Variants of a minibinder against a BrnT family toxin

The target is a bacterial BrnT family toxin.

Target sequence: MDVYFVLNGVTFVWNEEKAWINPSNHDGVTFQQATEAFFDPFLVVVDASRNDEQRDAVIGLDRRWNLLYVVYIERENDIIRIISARKATRKEREYYES

Starting binder sequence: DRVAMAFKLLKMAAKRVDGKAVSLVEKQFRVVAANEDKVEEALEILISNLEELAKEGAGDPEKSRNVQTVIDLAKQYAEELRERLARQ

A model of the two together, with the target as the first chain:
């Protein structure tokens, strides 16, 4: 089941079960928290494609200053689908800061 | 592109207002795409134009809330950019 969430006039969507599971797999990071990273003006977008599926990720700070790695897909009607979210690795942080 | 995402999200939020709001965002995005050094100025011009648009459309409460959302987001971006540049 898809959950729709609006922050700052932007619509996000995600699978309810993946959102429920994500914190237990990723150090407490929620998809609601992940939406905040999109509004970091210093975020970086990187390729996160798997197999034949085109995906991107943002590396950006949430409102609590945690650096997140958020995999997403842009959908029709200006909707951002969140696929997964986790804290950035040390190498990803170095890239963000470079 | 860092700036590209910010303006993409501003455009998404502006679509909840009307086509003029979208046009204002797109105009400033083109300025920044041509010269990234102008990002702070572009945001200030956008904010000013949206505030003027908000006055013209004061008869519709939903549009007023939605245009204020875009203004607040642009101000948030501008403030964060100024803070980071001051740190340099």
């Amino acid at each position: 089941m898809d959950v729709y969430f609006v922050l700052n006039g932007v619509t996000f969507v995600w699978n309810e079960e993946k959102a429920w599971i994500n914190p237990s797999n990723h150090d407490g990071v929620t998809f609601q928290q992940a939406t905040e990273a999109f509004f970091d003006p210093f975020l970086v977008v990187v390729d996160a494609s798997r197999n034949d599926e085109q995906r991107d990720a943002v590396i950006g700070l949430d409102r609590r200053w945690n650096l997140l790695y958020v995999v997403y897909i842009e959908r029709e009607n200006d909707i951002i689908r969140i696929i997964s979210a986790r804290k950035a690795t040390r190498k990803e942080r170095e890239y963000y800061e470079s | 592109d860092r700036v590209a995402m910010a303006f993409k999200l501003l455009k998404m939020a502006a679509k909840r207002v009307d086509g003029k709001a979208v046009s204002l965002v797109e105009k400033q995005f083109r300025v920044v795409a041509a010269n990234e050094d102008k990002v702070e100025e572009a945001l200030e011009i956008l904010i000013s134009n949206l505030e003027e648009l908000a006055k013209e459309g004061a008869g519709d409460p939903e549009k007023s809330r939605n245009v204020q959302t875009v203004i607040d987001l642009a101000k948030q971006y501008a403030e964060e950019l100024r803070e980071r540049l001051a740190r340099q």

All structures and effects on binding described here are computed, not measured.

1. What happens when M12→R is made in the binder's first helix? The variant is predicted to bind far worse than the start, which remains the working design. M12 lies against V10 and D78 of the target, whereas with arginine the binder has no reliable modelled position. Arginine could in principle pair with the aspartate, but its charge is probably hard to accommodate beside the nonpolar valine.

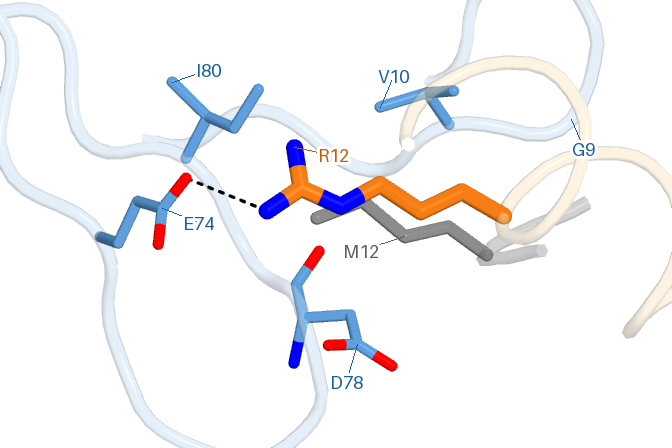
M12→R is shown with the old side chain in gray, the new one in orange and target residues G9, V10, E74, D78 and I80 in blue. Only one of the repeated predictions is pictured each time, with dashes for its possible hydrogen bonds; only those that persist from model to model count as bonds in the text.

2. How does the binder fare with Y77→R and R84→G, both in helix 4? It ranks far worse. In the working design, Y77 rests on the target's F39 and P41, and R84 on its F42, but the variant cannot be placed with confidence. Both mutations remove cover from a hydrophobic patch, and glycine may also loosen the helix, so either could be responsible.

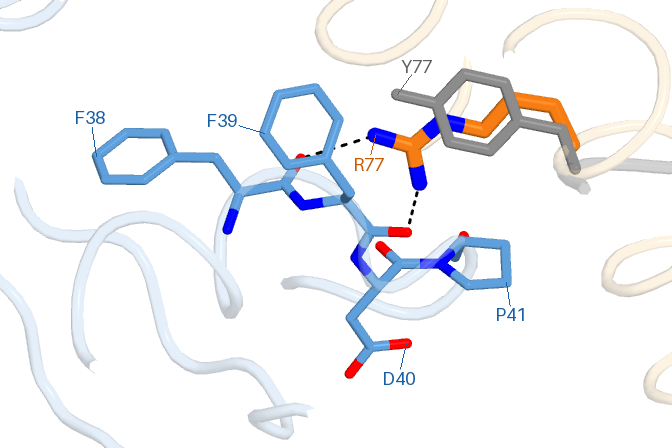
Y77→R is shown beside target residues F38, F39, D40 and P41.

3. What comes of pairing L9→E in helix 1 with E80→Y in helix 4? This variant is expected to be a much weaker binder. L9 nestles among the target's V10, F38 and F39, while E80 touches its P41. No dependable complex emerges after the change. Burying a carboxylate among such oily side chains is a plausible cause, although the tyrosine's share cannot be separated out.

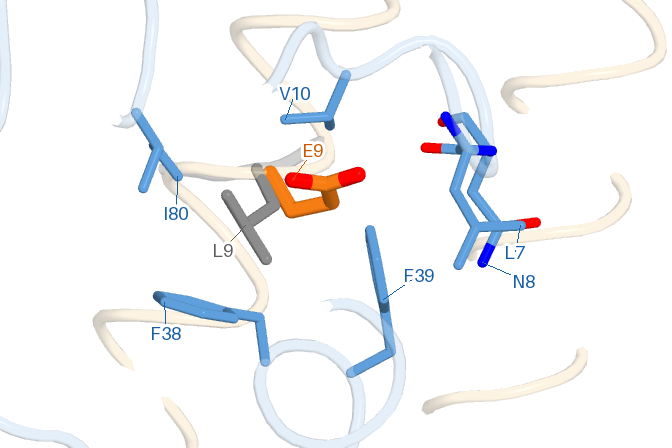
L9→E is shown with the variant laid onto the earlier design's pose, near target residues V10, F38 and F39.

4. And if L9→Y and R84→Y put a tyrosine in each of those helices? The pair is predicted to impair binding greatly. L9's fit against target residues V10, F38 and F39, and R84's against F42, give way to an uncertain arrangement. Tyrosine may be too bulky for the leucine's space or a poor substitute for the flexible, charged arginine, and this variant cannot tell those explanations apart.

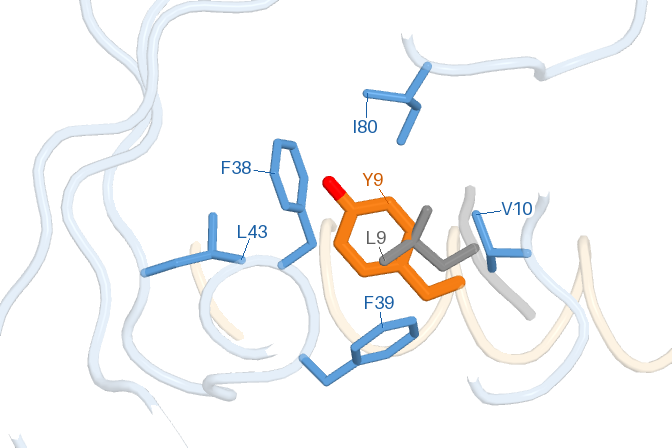
L9→Y appears among target residues V10, F38, F39, L43 and I80.

5. What is the effect of L9→V in helix 1 together with Q76→W in helix 4? The variant underperforms badly in silico, and its placement on the target is unresolved. Valine is hydrophobic but may be too short to reach the target's V10, F38 and F39 as leucine does. Q76 only grazes the target's N8 and F39, where a large tryptophan might crowd the interface. Neither mutation can be singled out.

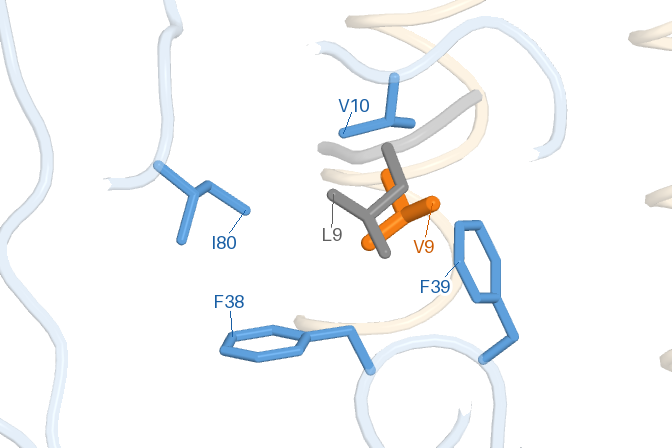
L9→V is drawn with target residues V10, F38, F39 and I80.

6. How does the conservative mutation M12→L compare with the working design? It ranks far worse. Methionine's contacts with the target's V10 and D78 have no clear counterpart, because the variant finds no convincing fit. Since nonpolar leucine fares poorly just as charged arginine does, hydrophobicity alone seems insufficient here. The site may need a side chain that is slender and flexible as well as uncharged.

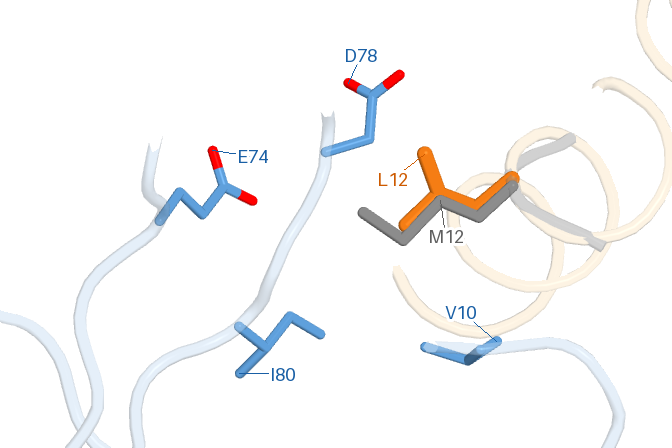
M12→L is shown next to target residues V10, E74, D78 and I80.

7. What does R84→Y do on its own? It is predicted to make binding much worse. R84 lies along the target's F42, and although tyrosine might seem a natural partner for that ring, no trustworthy complex results. Arginine's reach, flexibility or charge may matter. This mutation is also enough to account for the outcome of variant 4, which therefore says little about L9→Y.

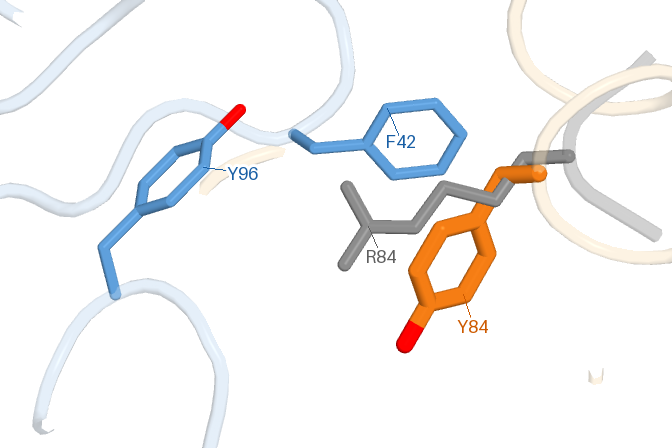
R84→Y appears with target residues F42 and Y96.

8. Where does E80→I, in helix 4, leave the binder? It is predicted to bind better, and this variant becomes the working design. Glutamate touches the target's P41, while isoleucine meets both P41 and F42. A nonpolar side chain probably suits these proline and phenylalanine rings better than a charged one. The gain comes even though binder K8 no longer presses against target E74, nor binder R16 against target V6.

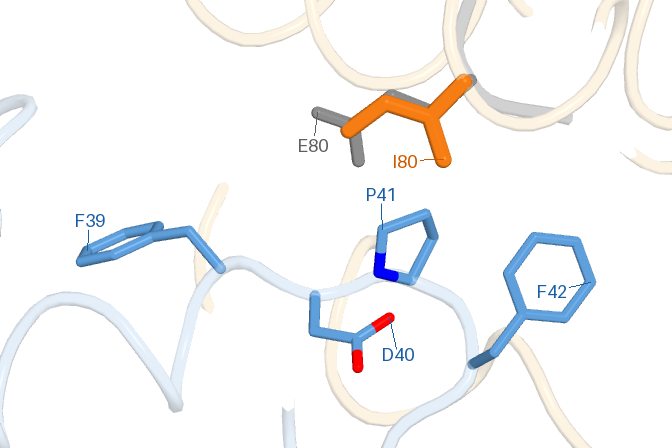
E80→I is shown beside target residues F39, D40, P41 and F42.

9. What follows from R16→T in helix 1? The result is expected to be a far weaker binder and is set aside. R16 lies against the target's G9 and forms hydrogen bonds to the G9 backbone and to T11. Threonine merely brushes G9, and binder L81 also loses touch with target P41. Threonine can form hydrogen bonds too, but it is apparently too short to reach these partners.

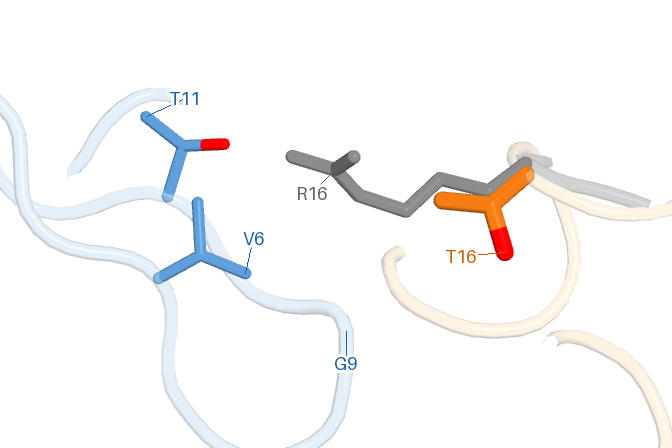
R16→T is drawn with target residues V6, G9 and T11.

10. How do K27→E in helix 2 and L81→V in helix 4 perform together? They outperform the working design in silico, and both are carried forward. Position 27 makes no lasting contact with the target in either form, and V81 touches the target's P41 and F42 as leucine does. Elsewhere, binder R2 gains a hydrogen bond to the backbone of target Y96, and binder A6 meets target P41. The smaller valine may let the binder settle differently, or the charge reversal may act indirectly, so the credit belongs to the pair.

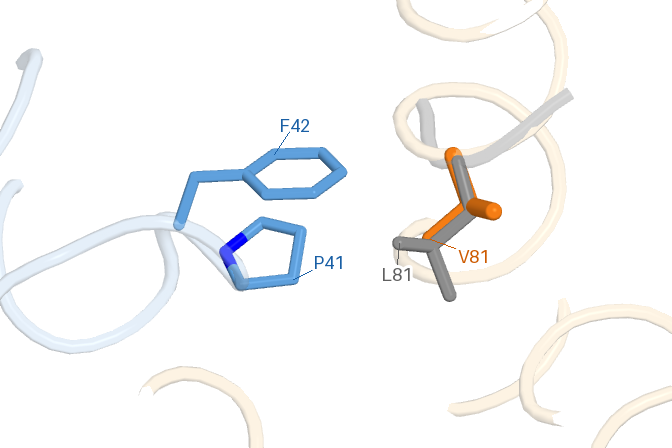
L81→V is shown with target residues P41 and F42.

11. What about R16→S combined with V81→M? The combination ranks worse and is not kept. Serine has no steady hold on the target, giving up arginine's hydrogen bonds to G9 and T11 there. M81 still touches the target's P41 and F42, but binder A6 loses its contact with P41. The loss at position 16 echoes variant 9, though methionine's own effect is unknown.

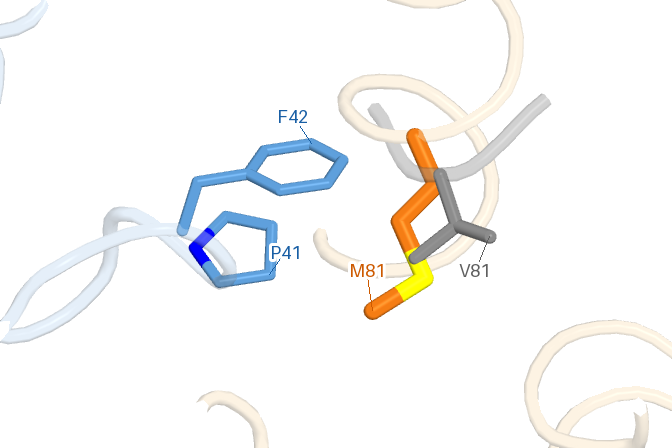
V81→M appears alongside target residues P41 and F42.

12. How does the binder respond to R84→M? Predicted binding is far worse, so the arginine stays. Both side chains lie against the target's F42, and the contacts do not explain the drop. Taken with the tyrosine result, it suggests that arginine's charged, hydrogen-bonding tip supplies something that nonpolar contact cannot.

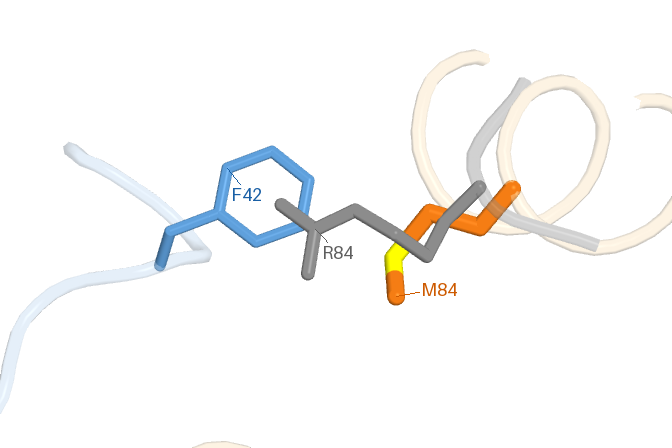
R84→M is shown near target residue F42, with the old binder laid onto the new pose.

13. What does V3→Y do in the loop at the binder's N-terminus? It is predicted to improve binding greatly and joins the working design. Valine hardly reaches the target's P41, whereas tyrosine lies against both P41 and F42. The larger ring probably covers more of the hydrophobic patch that helix 4 also uses. Next door, binder R2 shifts onto target F42, giving up its contact with target V44 and its hydrogen bond to the Y96 backbone.

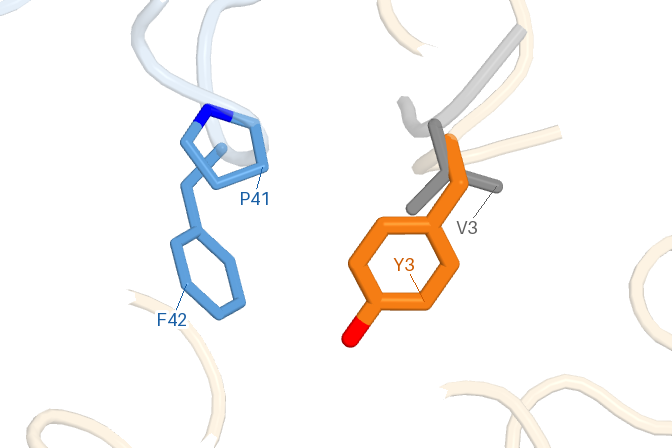
V3→Y is drawn with target residues P41 and F42.

14. What results from K8→H in helix 1 along with L73→K in helix 4? The variant ranks far worse and is dropped. H8 touches the target's E74 and forms a hydrogen bond to it, replacing lysine's salt bridge. K73 keeps leucine's contacts with the target's N8 and F39 but brings a charge near the ring. Binder M5 gains contact with target V45 and Y72, and binder M12 with E74, while binder Y3 loses target P41. The missing salt bridge, the new charge or both could be at fault.

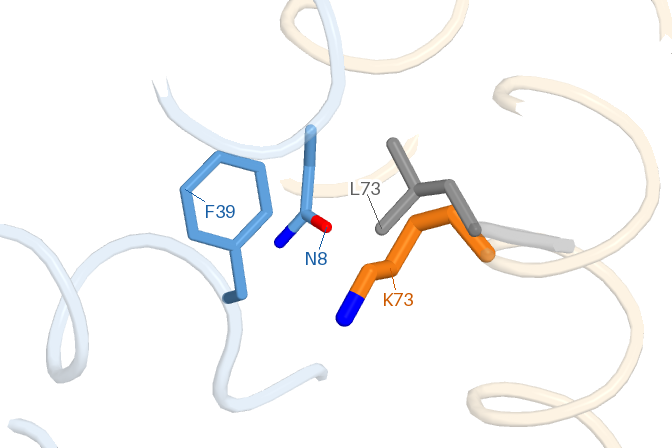
L73→K is shown beside target residues N8 and F39.

15. What happens when M5→P places a proline early in helix 1? Predicted binding is about the same, and the working design keeps methionine. Proline retains the contact with the target's L43 and adds one with V45, while binder Y3 slips off target P41. These changes may offset each other, and proline is generally easier to accommodate at the start of a helix than in its middle.

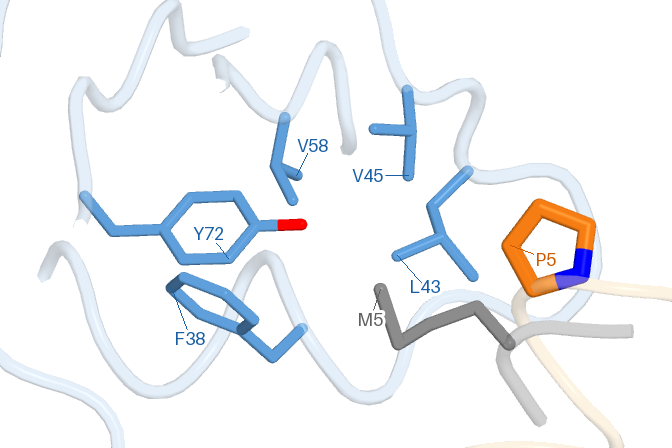
M5→P appears with target residues F38, L43, V45, V58 and Y72.

16. How does Y3→F, which removes the tyrosine's hydroxyl, affect the binder? It ranks about level with the working design, so Y3 stays. Phenylalanine covers the target's P41 and F42 just as tyrosine does. The benefit at this position therefore seems to come from the aromatic ring, with little owed to the hydroxyl.

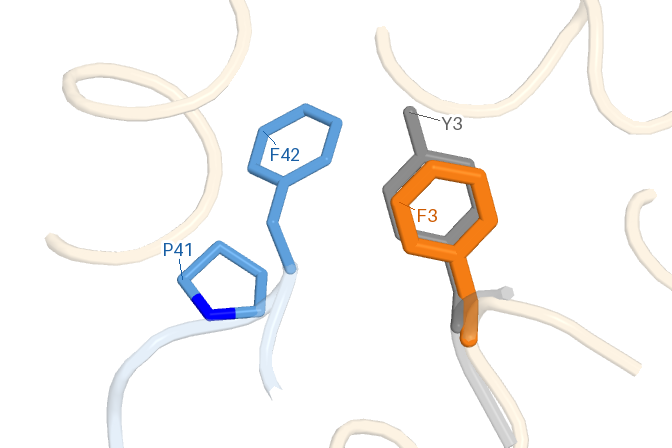
Y3→F is shown next to target residues P41 and F42.

17. What if R2→I and Y3→V are made together in the N-terminal loop? This variant is expected to be a far weaker binder and is not adopted. R2's contact with target F42 and Y3's with target P41 and F42 give way to a poorly defined complex. Returning to valine presumably forfeits the ring's benefit. Yet variant 10 has V3 and still sits on the target, which suggests that isoleucine adds harm in this setting.

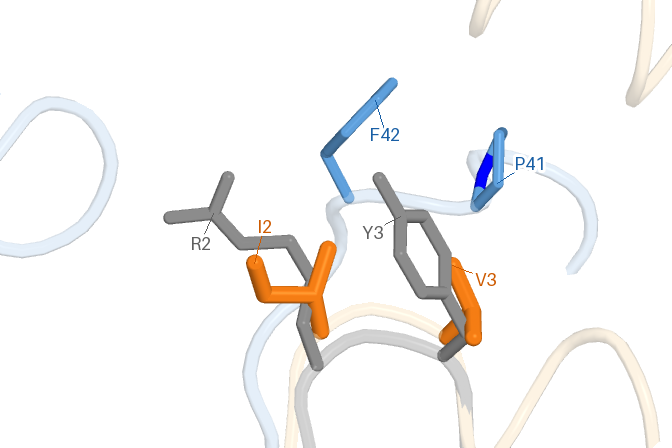
R2→I and Y3→V are drawn with target residues P41 and F42.

18. How does R2→L fare with Y3 left in place? It performs about as well as the working design in silico, and R2 is retained. Leucine rests against the target's F42 as arginine does. A positive charge thus appears unnecessary at position 2, at least while the neighboring aromatic ring is present.

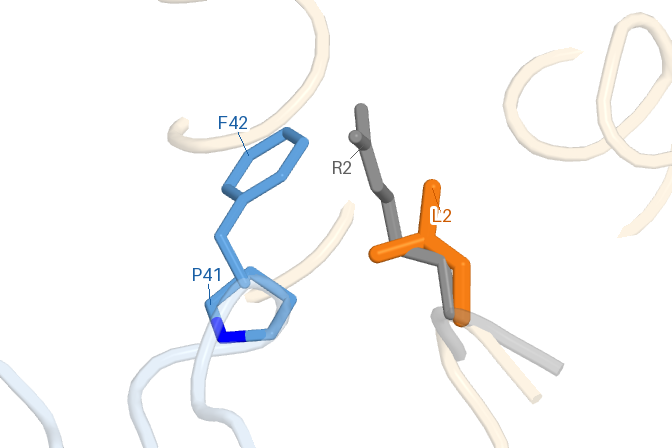
R2→L appears beside target residues P41 and F42.

19. What is the effect of Q76→D in helix 4? Predicted binding is essentially unchanged, and the working design keeps glutamine. Q76 only skims the target's N8 and F39, and the shorter aspartate makes no persistent contact. This position seems to lie at the rim of the interface, where a small polar replacement costs little.

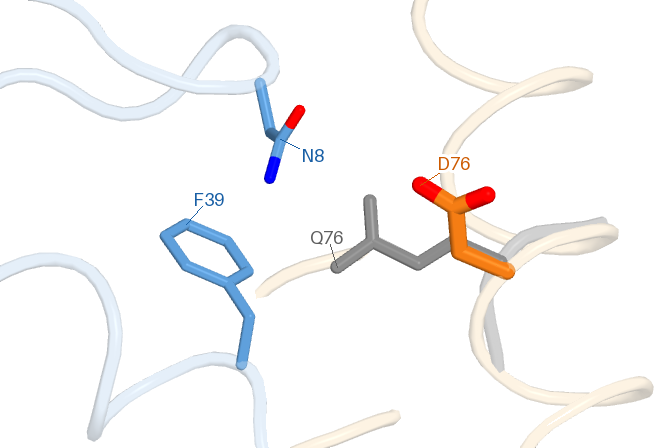
Q76→D is shown with target residues N8 and F39.

The best design overall is variant 13, which carries V3→Y, K27→E, E80→I and L81→V. It is predicted to bind far better than the start, with a confidently modelled interface.

Final binder sequence: DRYAMAFKLLKMAAKRVDGKAVSLVEEQFRVVAANEDKVEEALEILISNLEELAKEGAGDPEKSRNVQTVIDLAKQYAEIVRERLARQ

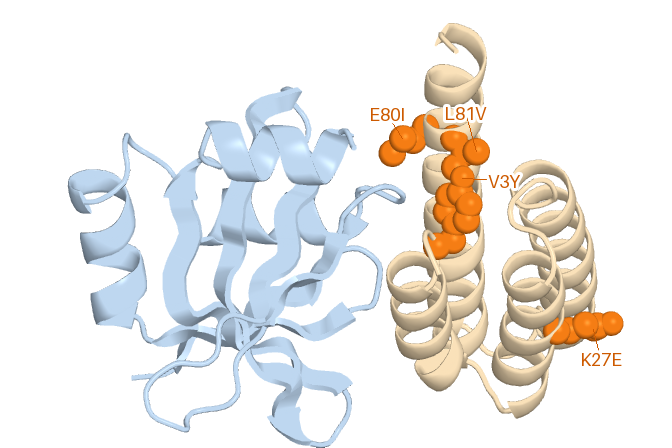
The whole final complex is shown with the target in pale blue, the binder in pale orange and the side chains that differ from the start as orange spheres.

What, then, does this target want from a binder? The predictions favor nonpolar cover for the target's P41 and F42 loop. On the binder, that means an aromatic ring at position 3, either tyrosine or phenylalanine, and isoleucine over glutamate at 80, alongside Y77 and V81. The valine's advantage is seen only together with K27→E. They also favor arginine at 84, which in the final complex lies against target F42 and forms a hydrogen bond to target Y96.

Along helix 1, the predictions favor methionine at 12 against target V10, and a long hydrogen-bond donor, arginine, at 16 to reach target G9 and T11. The best design also keeps L9 among target V10, F38 and F39, L73 against target F39, and salt bridges from K8 and K15 to target E74 and D78, respectively. Support for these is less direct, because positions 8, 9, 73 and 77 change only in paired mutations, and K15 is never varied.

The predictions argue against arginine or leucine at binder position 12, short polar residues at 16, tyrosine or methionine at 84, and valine at 3. More tentatively, they disfavor charges at 9, 73 and 77, all of which face the target's F39. There is more freedom at the edges, where leucine at 2, proline at 5 and aspartate at 76 each leave predicted binding about the same.